Tuning a minibinder against a DUF488 protein

A tryptophan in an arginine-bearing loop marks this site on a DUF488 domain-containing protein from the Terrabacteria group. A leucine sits beside it, and nearby helices add more positively charged side chains. The binder is a 66-residue miniprotein.

Target sequence: MPIRMKRIYEEKTVDGVRILVDRLWPRGISKENAALDFWPKELTPSTELRKAYHEEVLSYEEFQSSYWEELKRIPLQEDLMEKWRGLLKEKDLILLSSVKDLEKSHVPVLKRFLEMRLGETQKD

Starting binder sequence: QQEQDELEEERWLRAVEDALLEVADRLEAQGATDDEQYEVLHALNKPVEPELRRRRAAARARRGLQ

The two are predicted to dock like this:
């Protein structure tokens, strides 16, 4: 059951559930071209946390930990999680972001969180 | 030099992003739907690329005059 990360500017070559995980709509992309299935703005980092990371008040490790704590506190919609579990039976979930460096962004943290919530991760 | 111009461009783009985030947060607080937020933010973002091109051209001209 793959949850994948992609930059939204990459070519749409694989069919999957397209989920924008940025707070802002990406520059230069229309709704038609984005072809999004979901825009879960509530799952993105708070404005305060985003600013602290941008201003280098936080290391990436500190940002990851703080964002994980934010995600745990969100009153999650069980209907959304059930819907995404159902969709994963047929298609990948594709987490889309406009950030330049996905590996140093919020997206890996969100991916890991969703893997846990959707029941994909085995834990010791 | 070119390195300083790149840092100034990054700071400007970050300032634009921060301003758009404030708009987005205010629209959300007012109960704006996703479609309403898209329309406003998409429209506000449209002039950013041509302004970025103008700034790059001005920076190149300053470097050529230095």
């Amino acid at each position: 059951m793959p949850i994948r990360m992609k930059r939204i500017y990459e070519e749409k070559t694989v069919d999957g559930v397209r989920i924008l995980v940025d707070r802002l709509w990406p520059r230069g992309i229309s709704k038609e071209n984005a072809a999004l299935d979901f825009w879960p703005k509530e799952l993105t980092p708070s404005t305060e946390l985003r600013k602290a990371y941008h201003e280098e008040v936080l290391s990436y490790e500190e940002f990851q930990s703080s964002y994980w704590e934010e995600l745990k506190r969100i009153p999650l919609q069980e209907d959304l999680m059930e819907k995404w579990r159902g969709l994963l039976k047929e298609k990948d979930l594709i987490l889309l972001s406009s950030v330049k460096d996905l590996e140093k962004s919020h997206v890996p943290v969100l991916k890991r969180f969703l893997e846990m919530r959707l029941g994909e991760t085995q834990k010791d | 030099q070119q390195e300083q111009d790149e840092l100034e461009e990054e700071r400007w783009l970050r300032a634009v992003e921060d301003a758009l985030l404030e708009v987005a947060d205010r629209l959300e607080a007012q109960g704006a739907t996703d479609d309403e937020q898209y329309e406003v933010l998409h429209a506000l973002n449209k002039p950013v690329e041509p302004e970025l091109r103008r700034r790059r051209a001005a920076a190149r001209a300053r470097r050529g005059l230095q």

All structures and binding changes here are computed predictions, not measurements.

At the start, the binder's first helix rests L20 and L21 against target L24 and reaches target H54 with R14. Its second helix lays Y38 against target W25 and K31, while binder D34, D35 and E49 form salt bridges with target K41, K31 and R27, respectively. Each candidate is made from, and compared with, the best design so far.

1. What does R14F+D25E do in the first helix? Result: the candidate is expected to be a stronger binder, and both mutations carry forward. Binder R14 touches only target H54, whereas F14 also lies against R50 and K51. Binder D25 has a salt bridge to target R23 and a hydrogen bond to T47, but E25 only grazes R23 here. Elsewhere, binder D18 gains salt bridges to target R50 and K51, and binder Y38 meets target S30. A neutral ring plausibly suits this positive patch better than arginine, though neither mutation is tested alone.

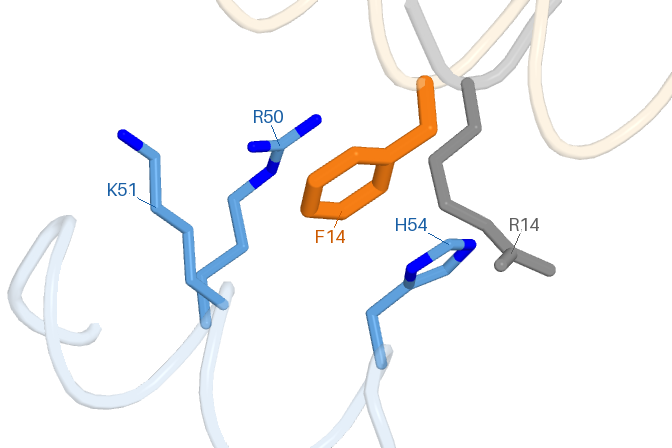
R14F beside target R50, K51 and H54, with the old side chain gray, the new one orange and target residues blue. Here and below, any dashes link polar atoms that lie close in one sampled model; the text goes by what most predictions agree on, which may be fewer bonds.

2. Does A19K, also in the first helix, make a difference? Result: a stronger binder is expected, and K19 is kept. Neither the alanine nor the lysine makes lasting contact with the target, so the contacts do not explain the gain.

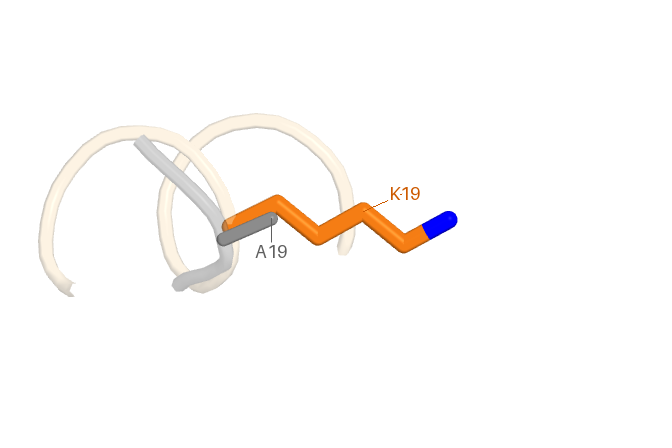
A19K, with no target residue near enough to draw.

3. What follows from P50V in the second helix? Result: this is expected to be a much stronger binder, and it becomes the best design so far. Neither residue steadily touches the target. However, binder E17 gains a salt bridge to target R27, and binder E49 now rests against R27 and hydrogen-bonds to the backbone of target G28. Proline constrains a backbone, so replacing it may let the helices settle better around the target loop.

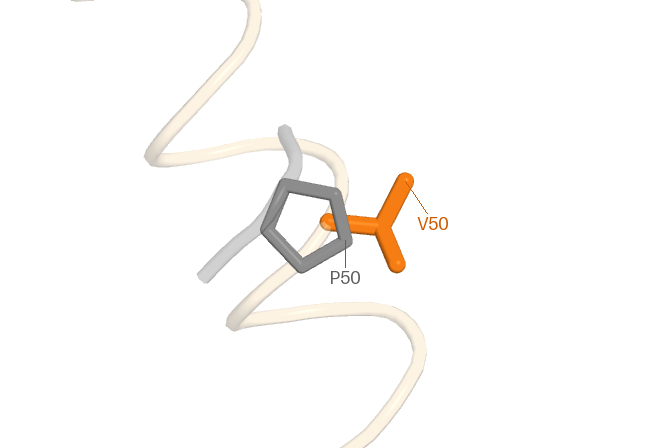
P50V, with no target residue within drawing range.

4. How does Q37R+Y38G fare in the second helix? Result: the candidate is expected to be a much weaker binder and is set aside. Binder Q37 hydrogen-bonds to target R23 and touches W39 and K41, while binder Y38 covers target W25, S30 and K31. The candidate cannot be placed reliably on the target. Arginine may be repelled by its positive neighbours, and glycine removes the ring and tends to loosen helices, so either mutation could be responsible.

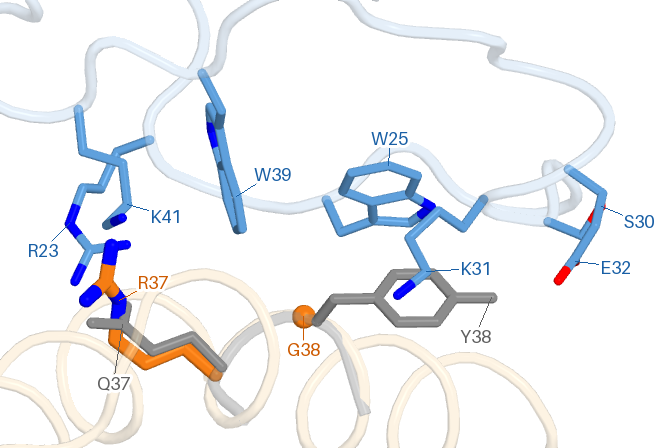
Q37R+Y38G overlaid on the earlier design's pose, with target R23, W25, S30, K31, E32, W39 and K41.

5. What about D35S, a little earlier in that helix? Result: a much weaker binder is expected, so D35 stays. The aspartate forms a salt bridge with target K31, and with serine no dependable bound arrangement emerges. Serine is polar but uncharged, which suggests that the negative charge helps anchor this part of the binder.

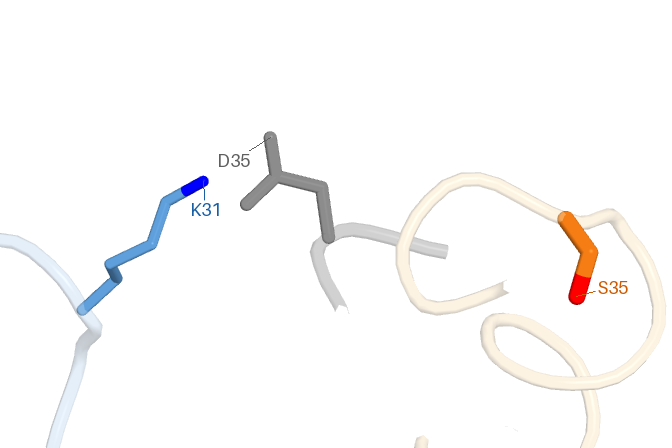
D35S and target K31, shown on the earlier design's pose.

6. What happens when E17R+E28R reverses two charges in the first helix? Result: it is expected to be a far weaker binder, and neither mutation is kept. Binder E17 touches target L24 and forms salt bridges with R27 and R50, while binder E28 only brushes target R23 and K41. The candidate's position on the target is uncertain. Both new arginines would face positive residues, making repulsion a likely cause, but their effects cannot be separated.

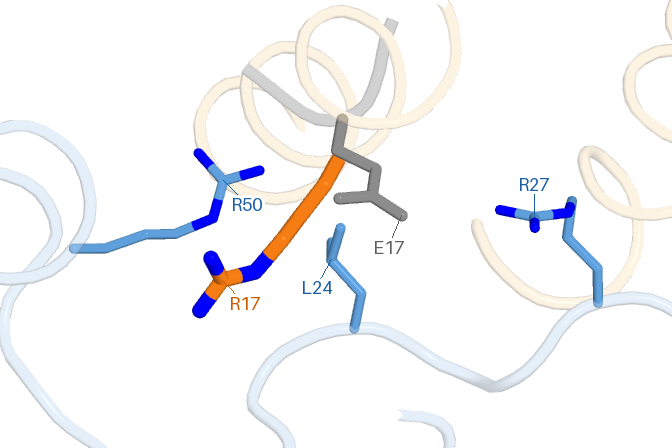
E17R laid onto the earlier design's pose, near target L24, R27 and R50.

7. How does the second helix take E49M? Result: predicted binding is about the same, and E49 remains. Methionine still lies against target R27 but lacks the glutamate's hydrogen bond to the backbone of target G28. That bond appears dispensable, at least when a long side chain maintains the packing.

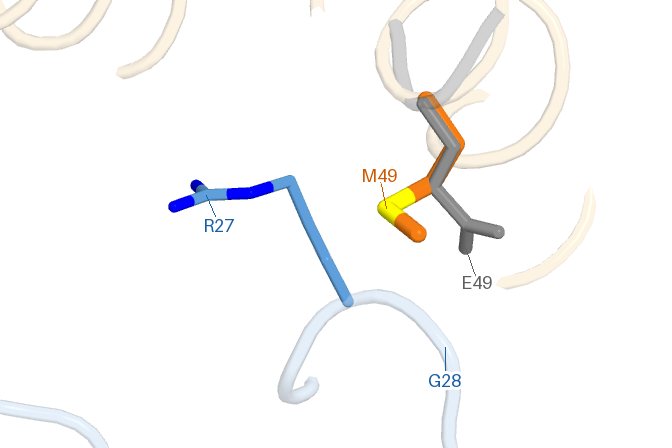
E49M next to target R27 and G28.

8. What comes of F14Q+N45M, one mutation in each helix? Result: the candidate is expected to be a much weaker binder and is dropped. Binder Q14 keeps contact with target H54 but loses the ring's contacts with R50 and K51. Binder M45 still touches target R27 but gives up the asparagine's hydrogen bond to the backbone of target W25. Binder E17 also loses its salt bridge to target R27, binder V48 its packing there, and binder H42 its hydrogen bond to the backbone of target I29. Both mutations may contribute.

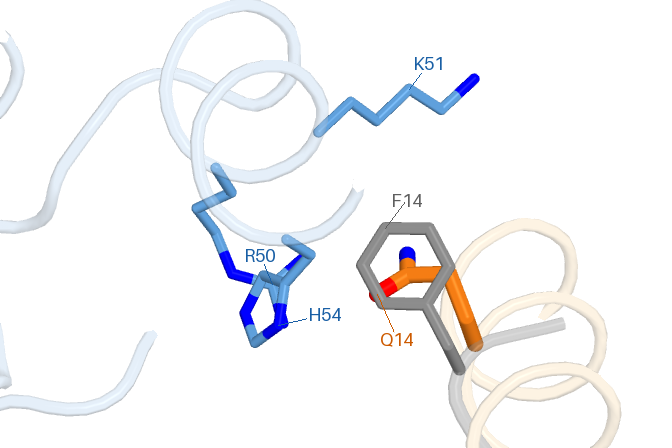
F14Q with target R50, K51 and H54.

9. Does removing a charge from the second helix with E39Q matter? Result: the candidate is expected to bind about as well, and it is not adopted. Neither side chain has a persistent target contact. Comparison with binder D35 suggests that where an acid sits matters more than the binder's total charge.

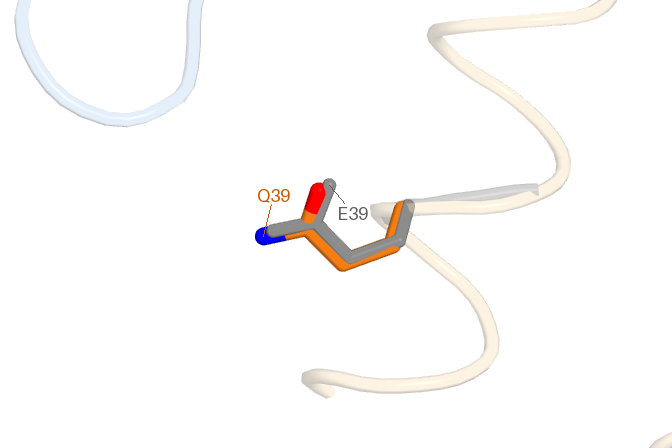
E39Q, with no target residue close enough to show.

10. What is the effect of E10H+N45M, which spans both helices? Result: a far weaker binder is expected, and the pair is discarded. Binder E10 only skims target H54, whereas H10 rests against it and forms a hydrogen bond. Binder M45 again lacks the bond to the target W25 backbone, and the same loop contacts of binder E17, H42 and V48 vanish as in candidate 8. Binder R56 also comes close to the like-charged target R27. The recurring losses point toward N45M, although it is never tested alone.

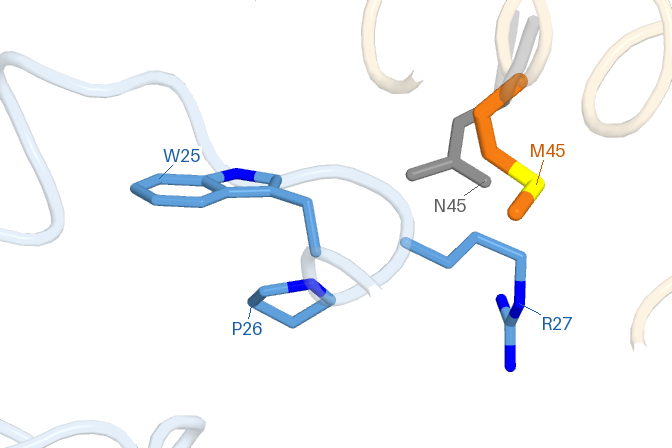
N45M alongside target W25, P26 and R27.

11. What does Y38E, an acid in place of a ring, do in the second helix? Result: it is expected to be a much weaker binder, so Y38 stays. Glutamate still touches target W25 and K31, and binder L41 gains contact with W25. Lost are the tyrosine's packing against target S30 and its hydrogen bond to the K31 backbone. Even beside a lysine, the ring's shape and hydrogen bonding seem to be worth more than a negative charge.

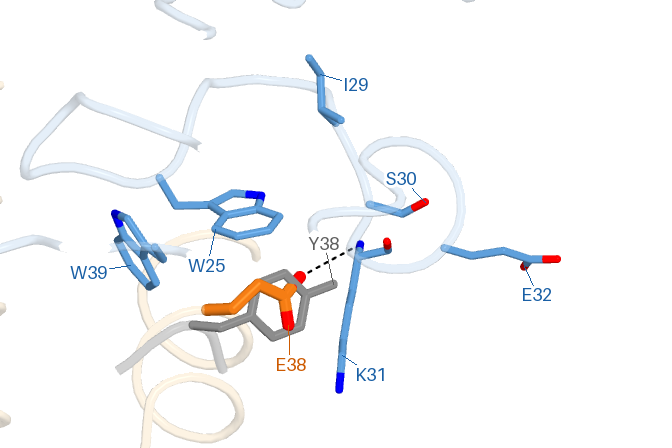
Y38E among target W25, I29, S30, K31, E32 and W39.

12. Does L13I in the first helix shift the prediction? Result: a comparable binder is expected, and L13 is retained. Leucine and isoleucine both make only glancing contact with target R27, so the change in branching probably has little to disturb.

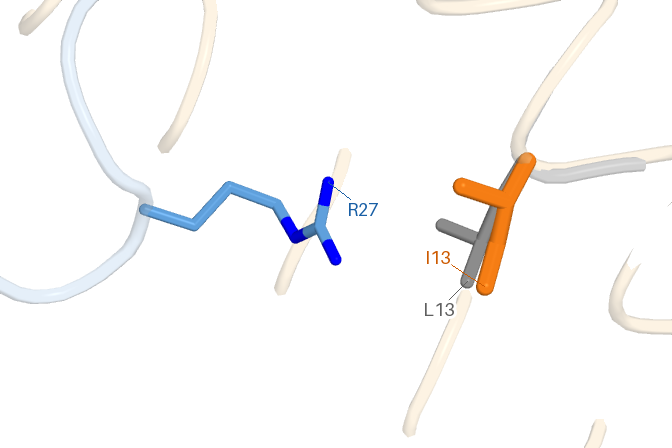
L13I near target R27.

13. What if E10D shortens an acid in the first helix? Result: expected binding is essentially unchanged, and E10 is kept. Aspartate packs against target H54 and hydrogen-bonds to it, where glutamate hardly touches it. A bond at the edge of an interface may do little more than replace one with water.

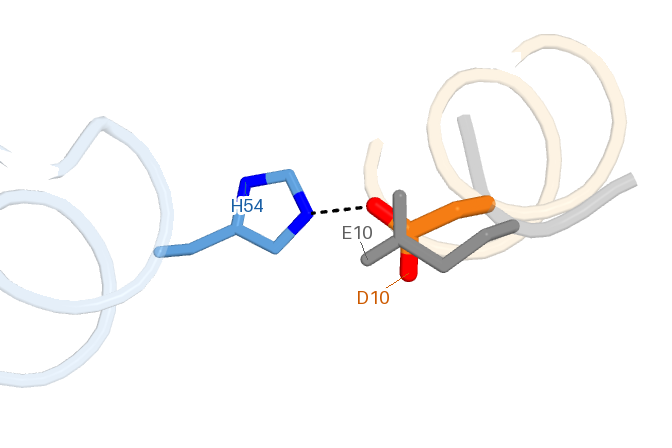
E10D beside target H54.

14. How does F14Y+D35P, with a mutation in each helix, turn out? Result: this is expected to be a much weaker binder and is not carried forward. Binder F14 lies against target R50, K51 and H54, and binder D35 pairs with target K31, but the candidate yields no trustworthy pose for comparison. Proline removes the same charge as D35S, which could be enough to explain the loss. The effect of the tyrosine's added hydroxyl remains unknown.

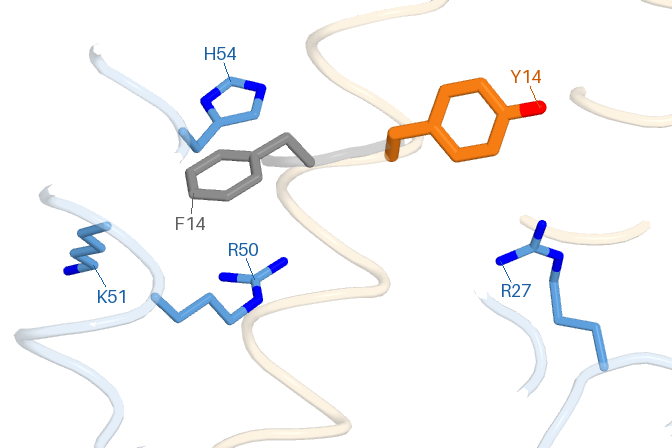
F14Y placed on the earlier design's pose, with target R27, R50, K51 and H54.

15. What does the more polar side chain of L52Q do in the second helix? Result: the candidate is expected to be neither a stronger nor a weaker binder, and L52 stays. Both residues merely brush target R27, suggesting that the interface depends little on a hydrophobic group here.

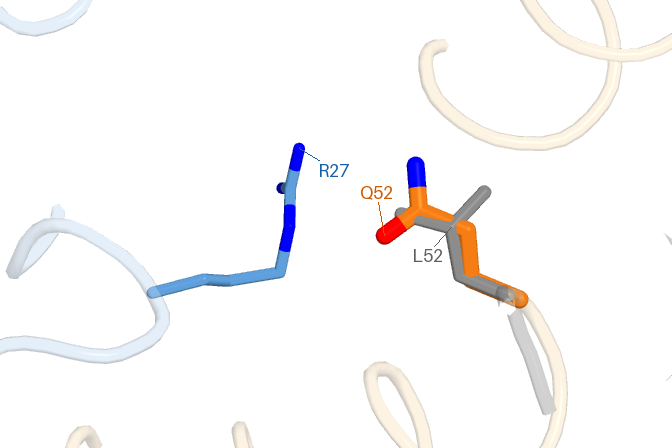
L52Q with target R27.

16. Where does Y38N+H42I, on neighbouring turns of the second helix, lead? Result: a much weaker binder is expected, and neither mutation is adopted. Binder N38 leaves the tyrosine's partners, target W25, S30 and K31, to touch W39 and hydrogen-bond to K41. Binder I42 lies against target W25 and K31 but lacks the histidine's bond to the I29 backbone. Binder A24 also loses its backbone hydrogen bond to target R23, binder D34 its packing against target W39, and binder D35 its salt bridge to target K31. The interface seems to shift, and neither mutation can be singled out.

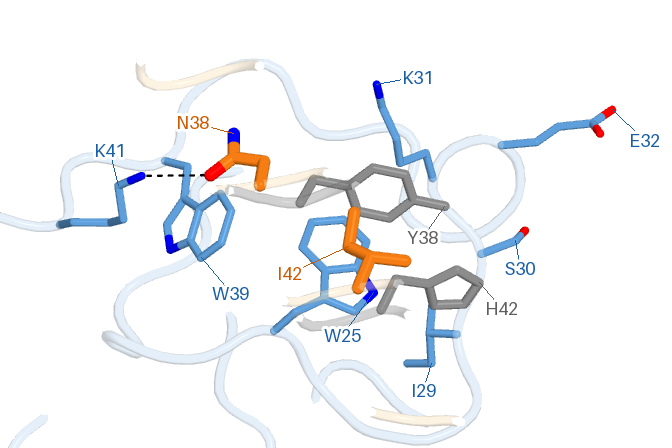
Y38N+H42I amid target W25, I29, S30, K31, E32, W39 and K41.

The best design overall is candidate 3, which carries R14F+A19K+D25E+P50V. It is expected to be a much stronger binder than the start, and its interface is predicted with confidence. In this complex, binder E25 hydrogen-bonds to target T47.

Final binder sequence: QQEQDELEEERWLFAVEDKLLEVAERLEAQGATDDEQYEVLHALNKPVEVELRRRRAAARARRGLQ

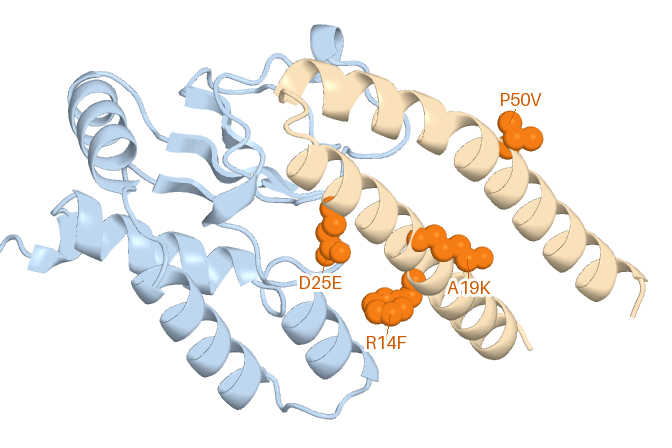
The whole final complex, with the target pale blue, the binder pale orange and side chains that differ from the start as orange spheres.

For this target, the predictions favor acids placed directly opposite its positive residues: binder D35 at target K31, binder E17 at target R27 and R50, and binder D34 at target K41. Of these, only D35 is tested alone. They also favor aromatic rings, clearly binder Y38 against target W25, S30 and K31, and probably binder F14 against target R50, K51 and H54. Binder L20, L21 and L41 supply hydrophobic packing around target L24, though none is varied.

Along the target loop, the favored design hydrogen-bonds to the backbone through polar binder H42 and N45, reaches target R23 with binder Q37, and has valine rather than proline at position 50. Binder K19 is favored for no evident reason, while binder positions 10, 13, 39, 49 and 52 tolerate the single mutations tried. The predictions argue against removing the binder's charge at 35 or its ring at 38 and, less directly, against methionine at 45 or arginines facing this already positive surface.